# Reshaping a minibinder for a tRNA methyltransferase

The starting design is a 66-residue minibinder that lies along the edge of a β-sheet in its target, the tRNA (guanine(46)-N(7))-methyltransferase from Verrucomicrobiota. All structures and binding effects described here are computed, not measured.

Target sequence: MRATASRPEFSGRIEASYLLEYLLPRESLRALHVYFPDPWPKRKHRKNRLVNARFTELARRVLTPGGVVYLRTDDEDYFAQMTAAFAANTDFCLAEMPAELSRIMTDFEKDFLAKGVNTRRAAYQRR

Starting binder sequence: QELFSRRARPLARVRVRGDDDQPLEARLYQDSNGDLTLLIVAVNPSYDRRPRAAIDEVREFPEALQ

Computed backbone of the complex, before any changes:
């Protein structure tokens, strides 16, 4: 599955957390963007959410000092979880979203906007 | 710094999954200063316009960067 593999449709299961913990070097990223991870709205499934307290530790690991994680979601409960997790991690502080980045819309966001669905955005900078 | 600098060079693109088969795609970019950006995005099956799979070169995806 490494990037040198032929280009099959992967049914393989590289977990995103595994990528961040084992495949990326420490302090290698200037920026990490996590956009629209599955919010798992039913309470019994919320343990499956990618962005949680452990994720903030993995983000700290892969970001350079001063590096920034950028988050986007359409789910209010998940956004509250994301912001609470990063607020609790003392290696991060709230960062402003650059104006240039705010204007960039993914195809998913264009669909959400057409449906009148709000997108929540936040940024956190690693100390 | 800038998420989609016009100078950012794509290094790698790979499908990744959460524990419950959440479909995600990880994309790694490098700018002219050598700074790396990783983008992890949800893949919408009903709207998935297959991104170009032209991963030109991977600077040895993480283990190979060592």
């Amino acid at each position: 599955m490494r990037a040198t593999a032929s280009r099959p449709e992967f049914s393989g299961r590289i977990e995103a957390s595994y990528l961040l913990e084992y495949l990326l070097p420490r302090e290698s990223l200037r920026a990490l963007h996590v956009y629209f991870p599955d919010p798992w709205p039913k309470r019994k499934h919320r343990k499956n959410r990618l962005v949680n307290a452990r994720f903030t530790e993995l983000a700290r690991r892969v970001l350079t000092p001063g590096g920034v994680v950028y988050l986007r979601t359409d789910d209010e409960d998940y956004f509250a979880q994301m912001t609470a997790a990063f607020a609790a991690n003392t290696d991060f502080c709230l960062a402003e979203m650059p104006a240039e980045l705010s204007r960039i819309m993914t195809d998913f966001e264009k669909d959400f906007l057409a449906k009148g669905v709000n997108t929540r955005r936040a940024a956190y900078q690693r100390r | 710094q800038e998420l989609f600098s016009r100078r950012a060079r794509p290094l790698a693109r790979v499908r990744v999954r959460g524990d419950d088969d959440q479909p995600l795609e990880a994309r790694l970019y490098q700018d002219s200063n050598g700074d790396l950006t990783l983008l992890i995005v949800a893949v919408n099956p009903s709207y998935d316009r297959r991104p170009r799979a032209a991963i030109d070169e991977v600077r040895e995806f993480p283990e190979a960067l060592q």

The binder's third strand, from Leu36 to Ala42, forms backbone hydrogen bonds with the target between Arg30 and Tyr35. Its first strand supplies another attachment, where Val16 and Arg17 meet the target's Ile14 and Ala16. In a nearby binder loop, Asp20 rests against the target's Trp40 and Asn48.

Each mutant carries one or two swaps in the binder. It is built from, and compared with, the best design so far, called the incumbent.

## Ala53→Arg

This swap has a neutral predicted influence on binding. Position 53 lies in a binder loop, and neither the small alanine nor the long, charged arginine keeps a lasting contact with the target. The binder shifts in its site, and the starting design remains the incumbent.

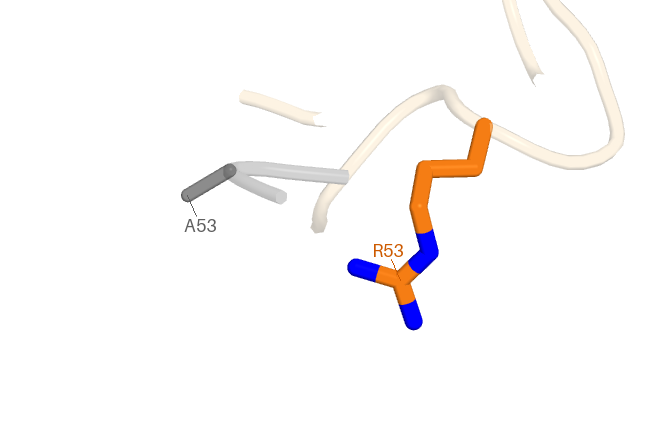
Ala53→Arg with the old binder laid onto the new pose, the old side chain gray and the new one orange; target residues, blue in close-ups, are too distant to appear. Throughout, dashed lines are the polar contacts of just the one model drawn; a bond that most other predictions lack is treated as absent in the text.

## Ala26→Met and Ala53→Glu

Together, these swaps make predicted binding weaker. On the second strand, Ala26 only grazes the target's Leu19, whereas methionine presses against both Leu19 and Ala16. Binder position 53 stays out of contact. The pose shifts, so the extra bulk may displace the binder, although an effect of the new charge cannot be excluded. Neither swap is kept.

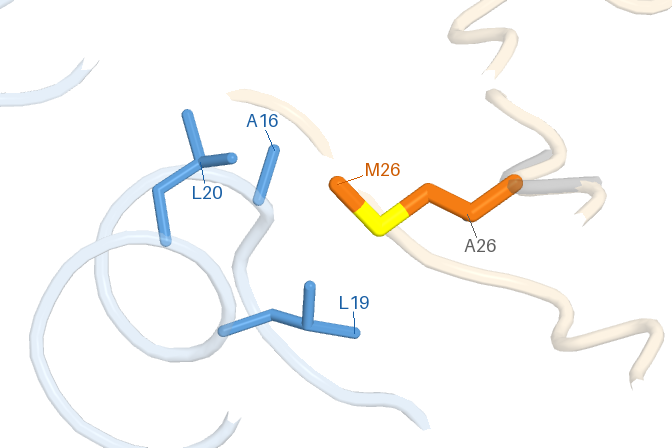
Ala26→Met beside the target's Ala16, Leu19 and Leu20.

## Asp20→Gln and Ala54→Arg

This mutant retains the incumbent's predicted affinity. Gln20 still leans on the target's Trp40 but gives up aspartate's contact and hydrogen bond with Asn48. Binder loop position 54 remains unengaged. As the pose shifts, binder Leu3 reaches target Ile104 and binder Arg7 forms a salt bridge with target Glu100, perhaps offsetting the loss. The incumbent stands.

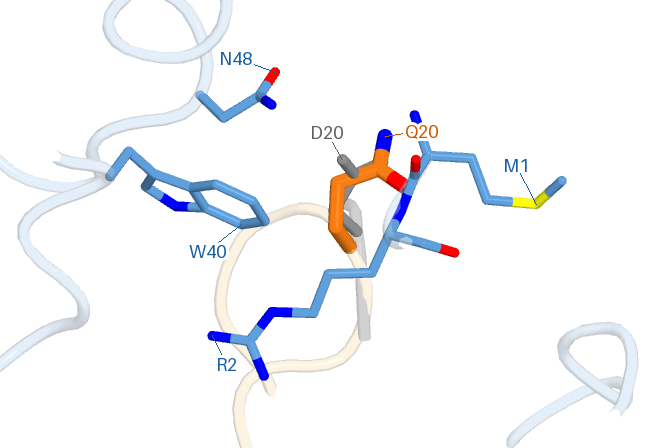
Asp20→Gln with the target's Met1, Arg2, Trp40 and Asn48.

## Leu38→Trp and Gln66→Lys

This pair is predicted to underperform the incumbent by a wide margin and is discarded. Leu38, on the third strand, fits against the target's Leu29 and Leu32 while its backbone pairs with the target's Ala31 and His33. The mutant cannot be placed reliably on the target. Since the binder's terminal Gln66 has no lasting contact to lose, the likelier cause is a tryptophan ring too large to let the strands meet.

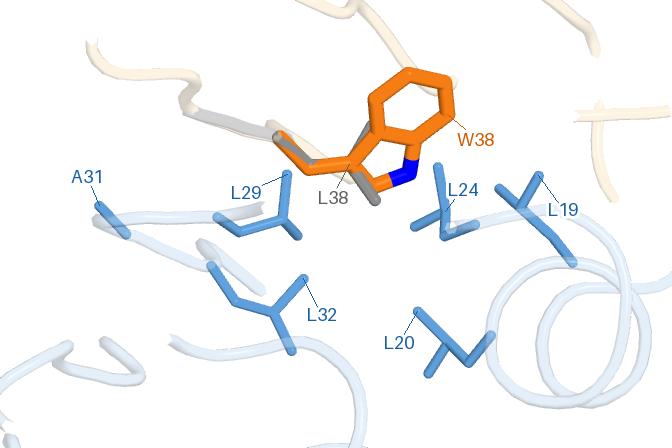
Leu38→Trp among target residues including Leu19, Leu20, Leu29 and Leu32.

## Arg15→Glu and Ile55→Leu

With these swaps, the modelled binder appears to hold the target just as tightly. On the first strand, Arg15 has no steady partner, and glutamate merely brushes the target's Gly12, Arg13 and Ile14. Position 55, in the binder's helix, is unengaged either way. A shift in pose brings binder Arg17 near the like charge of target Arg13. The incumbent is unchanged.

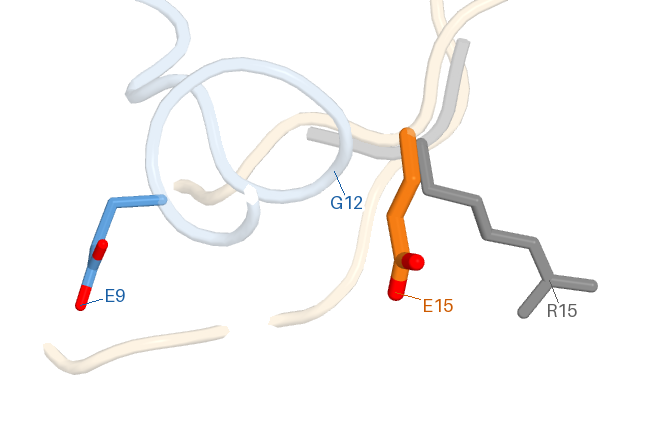
Arg15→Glu near the target's Glu9 and Gly12.

## Val16→Arg and Leu38→Ser

For this mutant, predicted affinity falls steeply, and no dependable bound arrangement emerges. Both swaps replace hydrophobic interface residues with polar ones: Val16 had covered the target's Ile14 and Ala16, and Leu38 the target's Leu29 and Leu32. Burying a charge or hydroxyl without a partner is costly, so either swap could be responsible. Both are dropped.

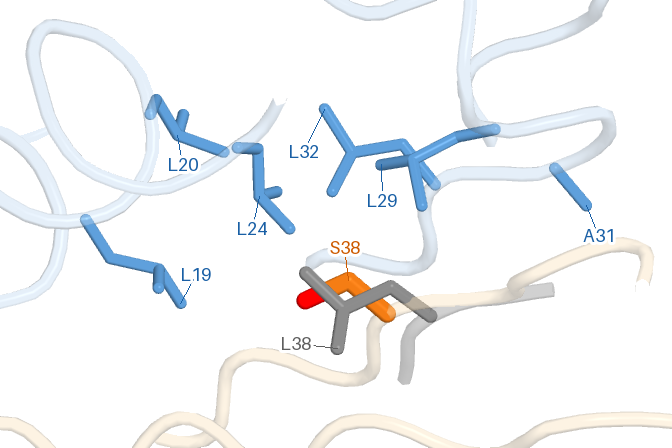
Leu38→Ser among target residues including Leu24, Leu29, Ala31 and Leu32.

## Val14→Tyr and Ala42→Asn

These swaps are predicted to favor binding, and the mutant becomes the incumbent. On the first strand, tyrosine reaches the target's Leu19, where valine had no lasting contact. On the third, Asn42 preserves the backbone bond to target Tyr35 and exchanges alanine's packing against target Phe36 for a hydrogen bond to that residue's backbone.

The pose also shifts, letting binder Tyr47 meet the target's Pro39 and hydrogen-bond to its Asp74. Any of these gains may contribute, and neither swap can be credited alone.

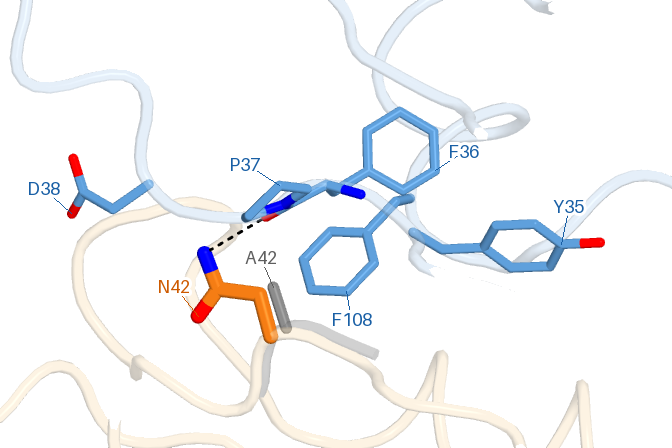
Ala42→Asn beside the target's Tyr35, Phe36, Pro37, Asp38 and Phe108.

## Phe4→Trp and Asp35→Glu

These swaps make no appreciable difference to predicted binding. Loop residue Phe4 has no steady contact in this incumbent, while tryptophan settles against the target's Leu101 and Ile104. On the third strand, Glu35 lies against target Arg30 just as aspartate does. Added hydrophobic contact brings no evident net benefit, and neither swap is adopted.

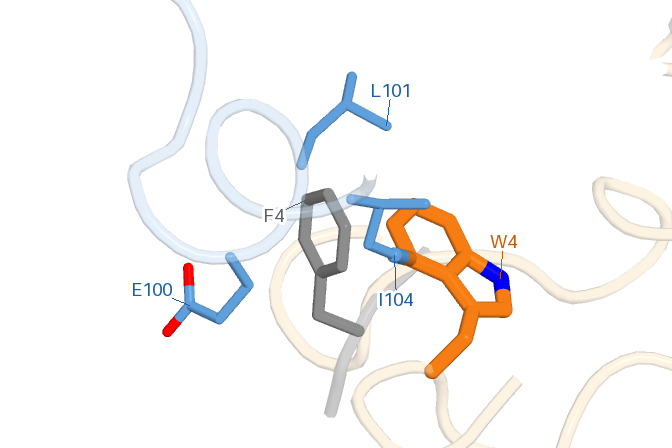
Phe4→Trp near the target's Glu100, Leu101 and Ile104, with the old binder laid onto the new pose.

## Phe61→Tyr

Predicted affinity is retained with this swap. In the binder's last loop, Phe61 touches the target's His33, a contact that tyrosine loses. Elsewhere, binder Arg49 comes to rest against the target's Phe108 and Phe112, which may compensate. The incumbent keeps its phenylalanine.

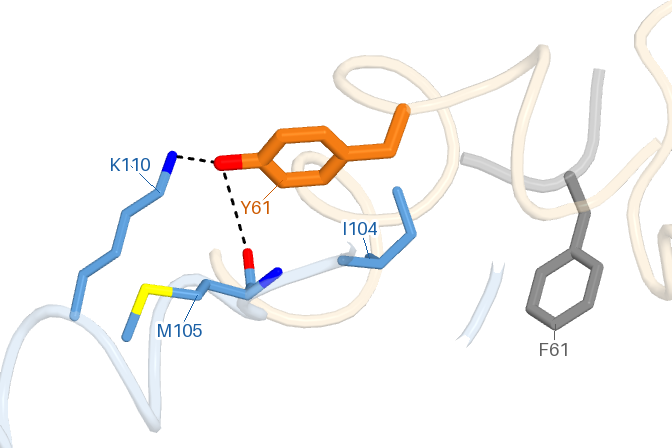
Phe61→Tyr near the target's Ile104, Met105 and Lys110, with the old binder laid onto the new pose.

## Leu3→Phe and Leu39→Phe

This pair matches the incumbent in predicted binding. On the third strand, Phe39 lies against the target's His33 and Tyr35 as leucine does, suggesting room for either hydrophobic shape. Loop position 3 loses touch with target Leu101, while binder Ile40 gains contact with target Leu20. Neither swap is carried forward.

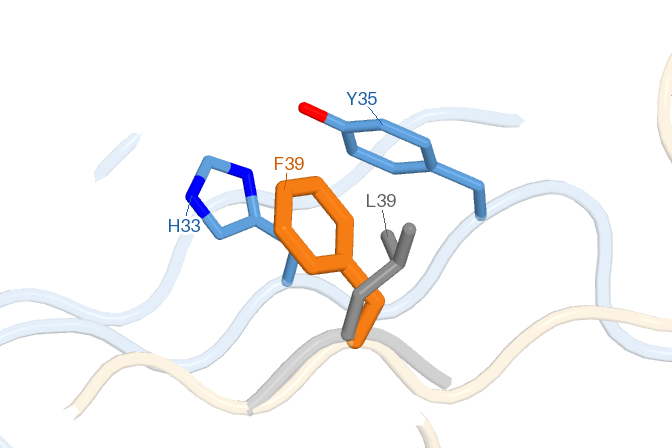
Leu39→Phe beside the target's His33 and Tyr35.

## Glu60→Arg

With this swap, the binder is predicted to hold the target more tightly, and it becomes the incumbent. Glu60, in the helix, only skims the target's Ile104, and arginine has no steady partner, so direct contact does not explain the gain. The charge reversal may act through neighboring residues: binder Val58 now meets target His33, and binder Phe61 meets target Leu101 and Ile104.

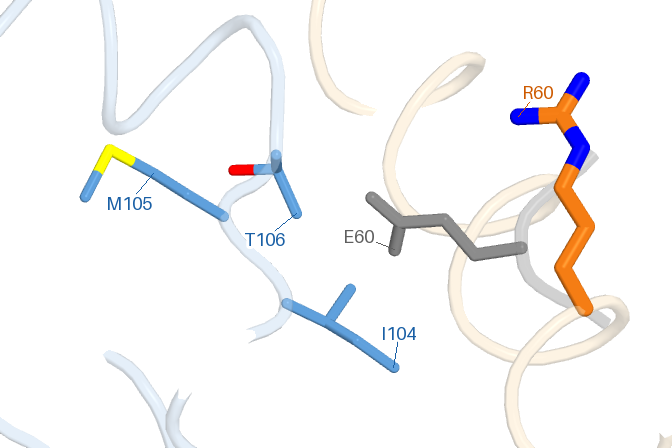
Glu60→Arg near the target's Ile104, Met105 and Thr106.

## Pro23→Glu and Phe61→Tyr

For this mutant, computed affinity falls relative to the incumbent. On the second strand, Glu23 turns proline's glancing contact with target Arg13 into a salt bridge. However, the pose shifts, and Tyr61 loses the contacts Phe61 now makes with the target's Glu100, Leu101 and Ile104. Because Phe61→Tyr was neutral earlier, it may cost more in this setting, or the loss of proline's rigidity may be responsible. Both swaps are set aside.

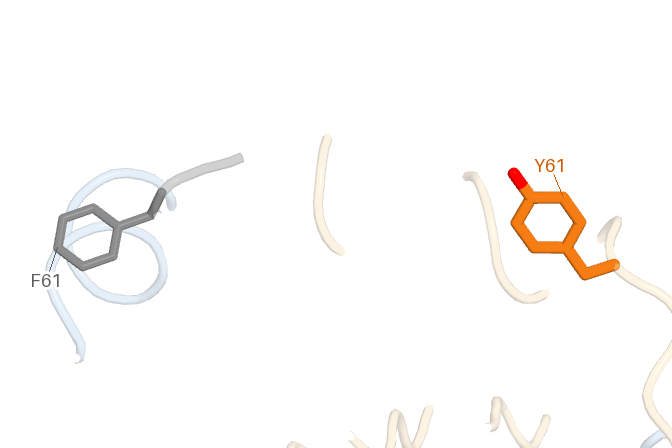
Phe61→Tyr with the old binder laid onto the new pose and no target residue near enough to draw.

## Ile40→Leu

This swap makes predicted binding weaker. On the third strand, leucine keeps the backbone bonds to the target's His33 and Tyr35, still touches its Leu32, and adds its Val34. These contacts do not explain the decline, but the binder adopts a different pose. Isoleucine's β-branched side chain suits strands and may help to set the binder's orientation. Ile40 stays.

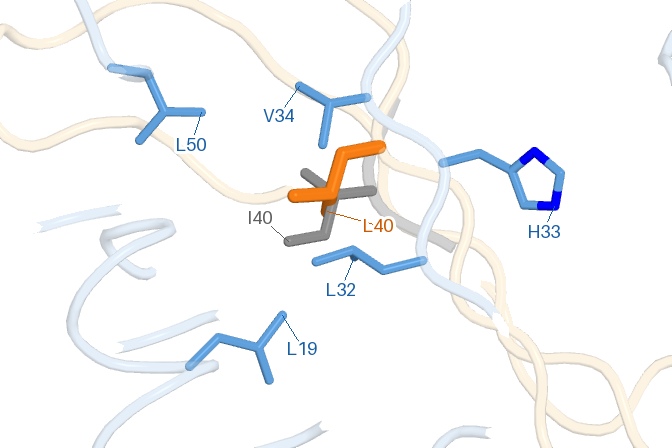
Ile40→Leu among the target's Leu19, Leu32, His33, Val34 and Leu50.

## Asp19→Pro and Gln22→Ser

Predicted affinity improves with this pair, which is carried forward. Loop residue Asp19 touches the target's Asn48 but sits near the negative charge of its Glu15. Proline removes that likely repulsion and nestles against the target's Asn48, Arg49 and Leu50. On the second strand, Ser22 gives up glutamine's packing and hydrogen bond with target Asp38 and only grazes target Trp40.

Nearby, binder Arg17 and Pro23 gain contacts with target Arg13, and binder Asp20 hydrogen-bonds to target Asn48. Binder Val58 and Phe61 release target His33 and Ile104, respectively. Proline is the more plausible source of the gain, but no mutant isolates it.

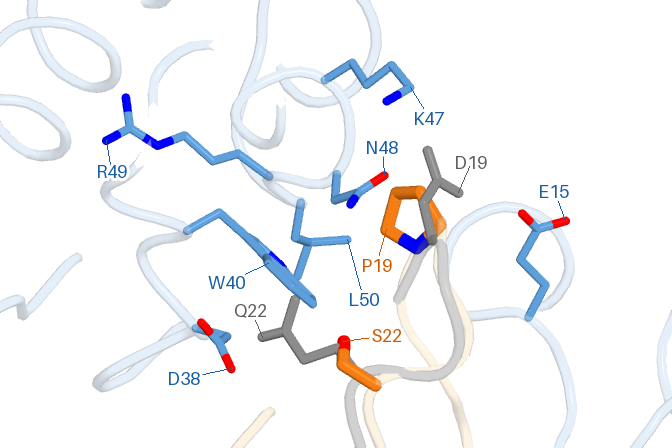
Asp19→Pro and Gln22→Ser with target residues including Glu15, Asp38, Trp40, Asn48, Arg49 and Leu50.

## Arg17→Ile and Ser32→Ala

This pair is predicted to fall far short of the incumbent and is rejected. Ile17 keeps the first strand's backbone bonds and still touches the target's Arg13 and Glu15, but loses arginine's hydrogen bond to the Arg13 backbone. The pose shifts, and binder Val16, Pro23 and Leu24 also lose their hold on that residue. Binder loop position 32 has no steady contact either way, which suggests that Arg17 organizes this network.

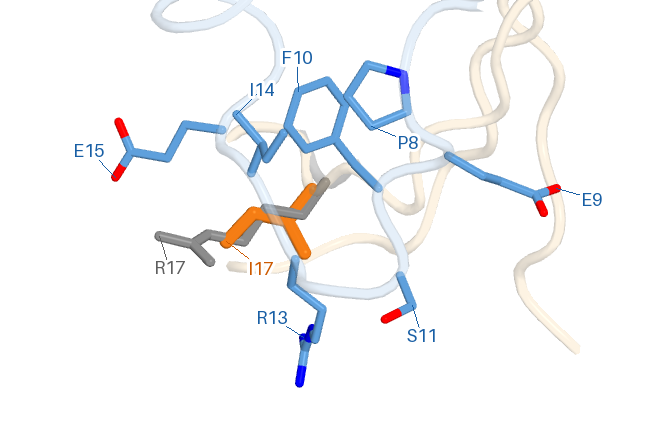
Arg17→Ile beside target residues including Phe10, Arg13, Ile14 and Glu15.

## Tyr47→Met and Asp56→Met

With these swaps, the modelled binder appears to bind much less tightly. Loop residue Tyr47 rests on the target's Pro39 and hydrogen-bonds to its Asp74. Methionine, lacking both ring and hydroxyl, merely brushes target Asp111. As the pose shifts, binder Asn44 loses its bond to target Asp38, and binder Arg49 leaves target Phe112. Helix position 56 stays unengaged, so losing tyrosine is the likelier cause. The incumbent holds.

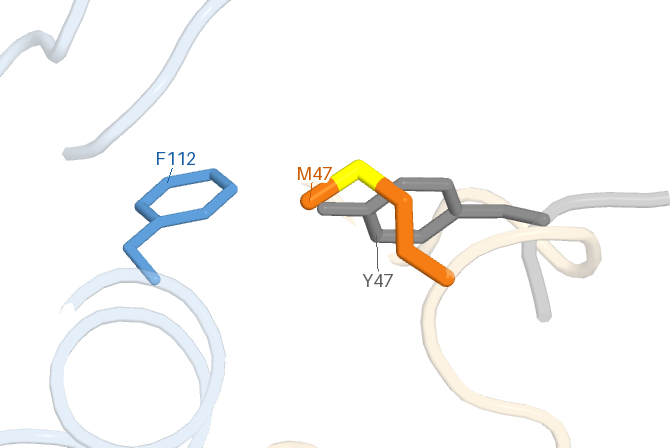
Tyr47→Met near the target's Phe112, with the old binder laid onto the new pose.

## Arg17→Asn and Tyr47→Ile

For this mutant, predicted affinity drops sharply. Asn17 keeps the backbone pairing and hydrogen-bonds to target Arg13, yet the pose shifts and binder Val16, Pro23 and Leu24 again lose their links to that residue. Ile47 touches the target's Asp74 and Phe112 but cannot supply tyrosine's hydrogen bond. Arginine's reach and tyrosine's hydroxyl may both matter, though their shares cannot be separated. Neither swap is kept.

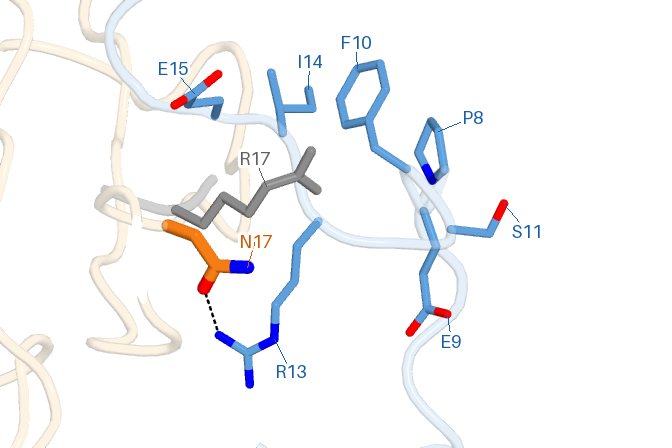
Arg17→Asn beside target residues including Phe10, Arg13, Ile14 and Glu15.

## The final design and what the target wants

The best design overall carries Val14→Tyr, Asp19→Pro, Gln22→Ser, Ala42→Asn and Glu60→Arg. It is predicted to bind far better than the starting design, and its interface is modelled with confidence.

Final binder sequence: QELFSRRARPLARYRVRGPDDSPLEARLYQDSNGDLTLLIVNVNPSYDRRPRAAIDEVRRFPEALQ

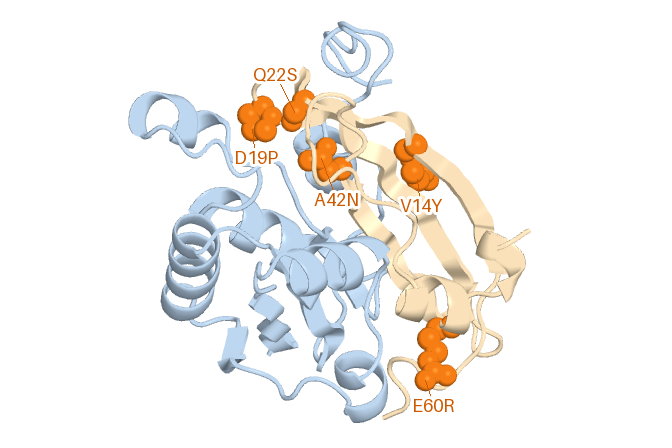
The final complex, with the target pale blue, the binder pale orange and the side chains that differ from the start as orange spheres.

The predictions favor a binder that extends the target's sheet with a largely hydrophobic strand. Leucine suits binder position 38, isoleucine is preferred to leucine at 40, and 39 accepts leucine or phenylalanine. Mutants with a very bulky or a small polar residue at 38 fare badly, although each carries a second swap.

Around that strand, the favored binder has Tyr14 and Val16 covering the target's Leu19, Ile14 and Ala16, with Arg17 supporting the network around target Arg13. At binder position 19, an uncharged proline appears preferable to an acid near target Glu15. Binder Asn42 and Tyr47 offer hydrogen bonds to the target's Phe36 backbone and Asp74, respectively. These preferences are inferred from paired swaps, whereas arginine at binder position 60 is favored on its own, apparently indirectly.

The predictions argue against a charge at binder position 16, a shorter side chain at 17, or a purely hydrophobic replacement at 47. They also give little reason to add contacts for their own sake: a new salt bridge or more hydrophobic packing can accompany weaker predicted binding when the rest of the interface moves.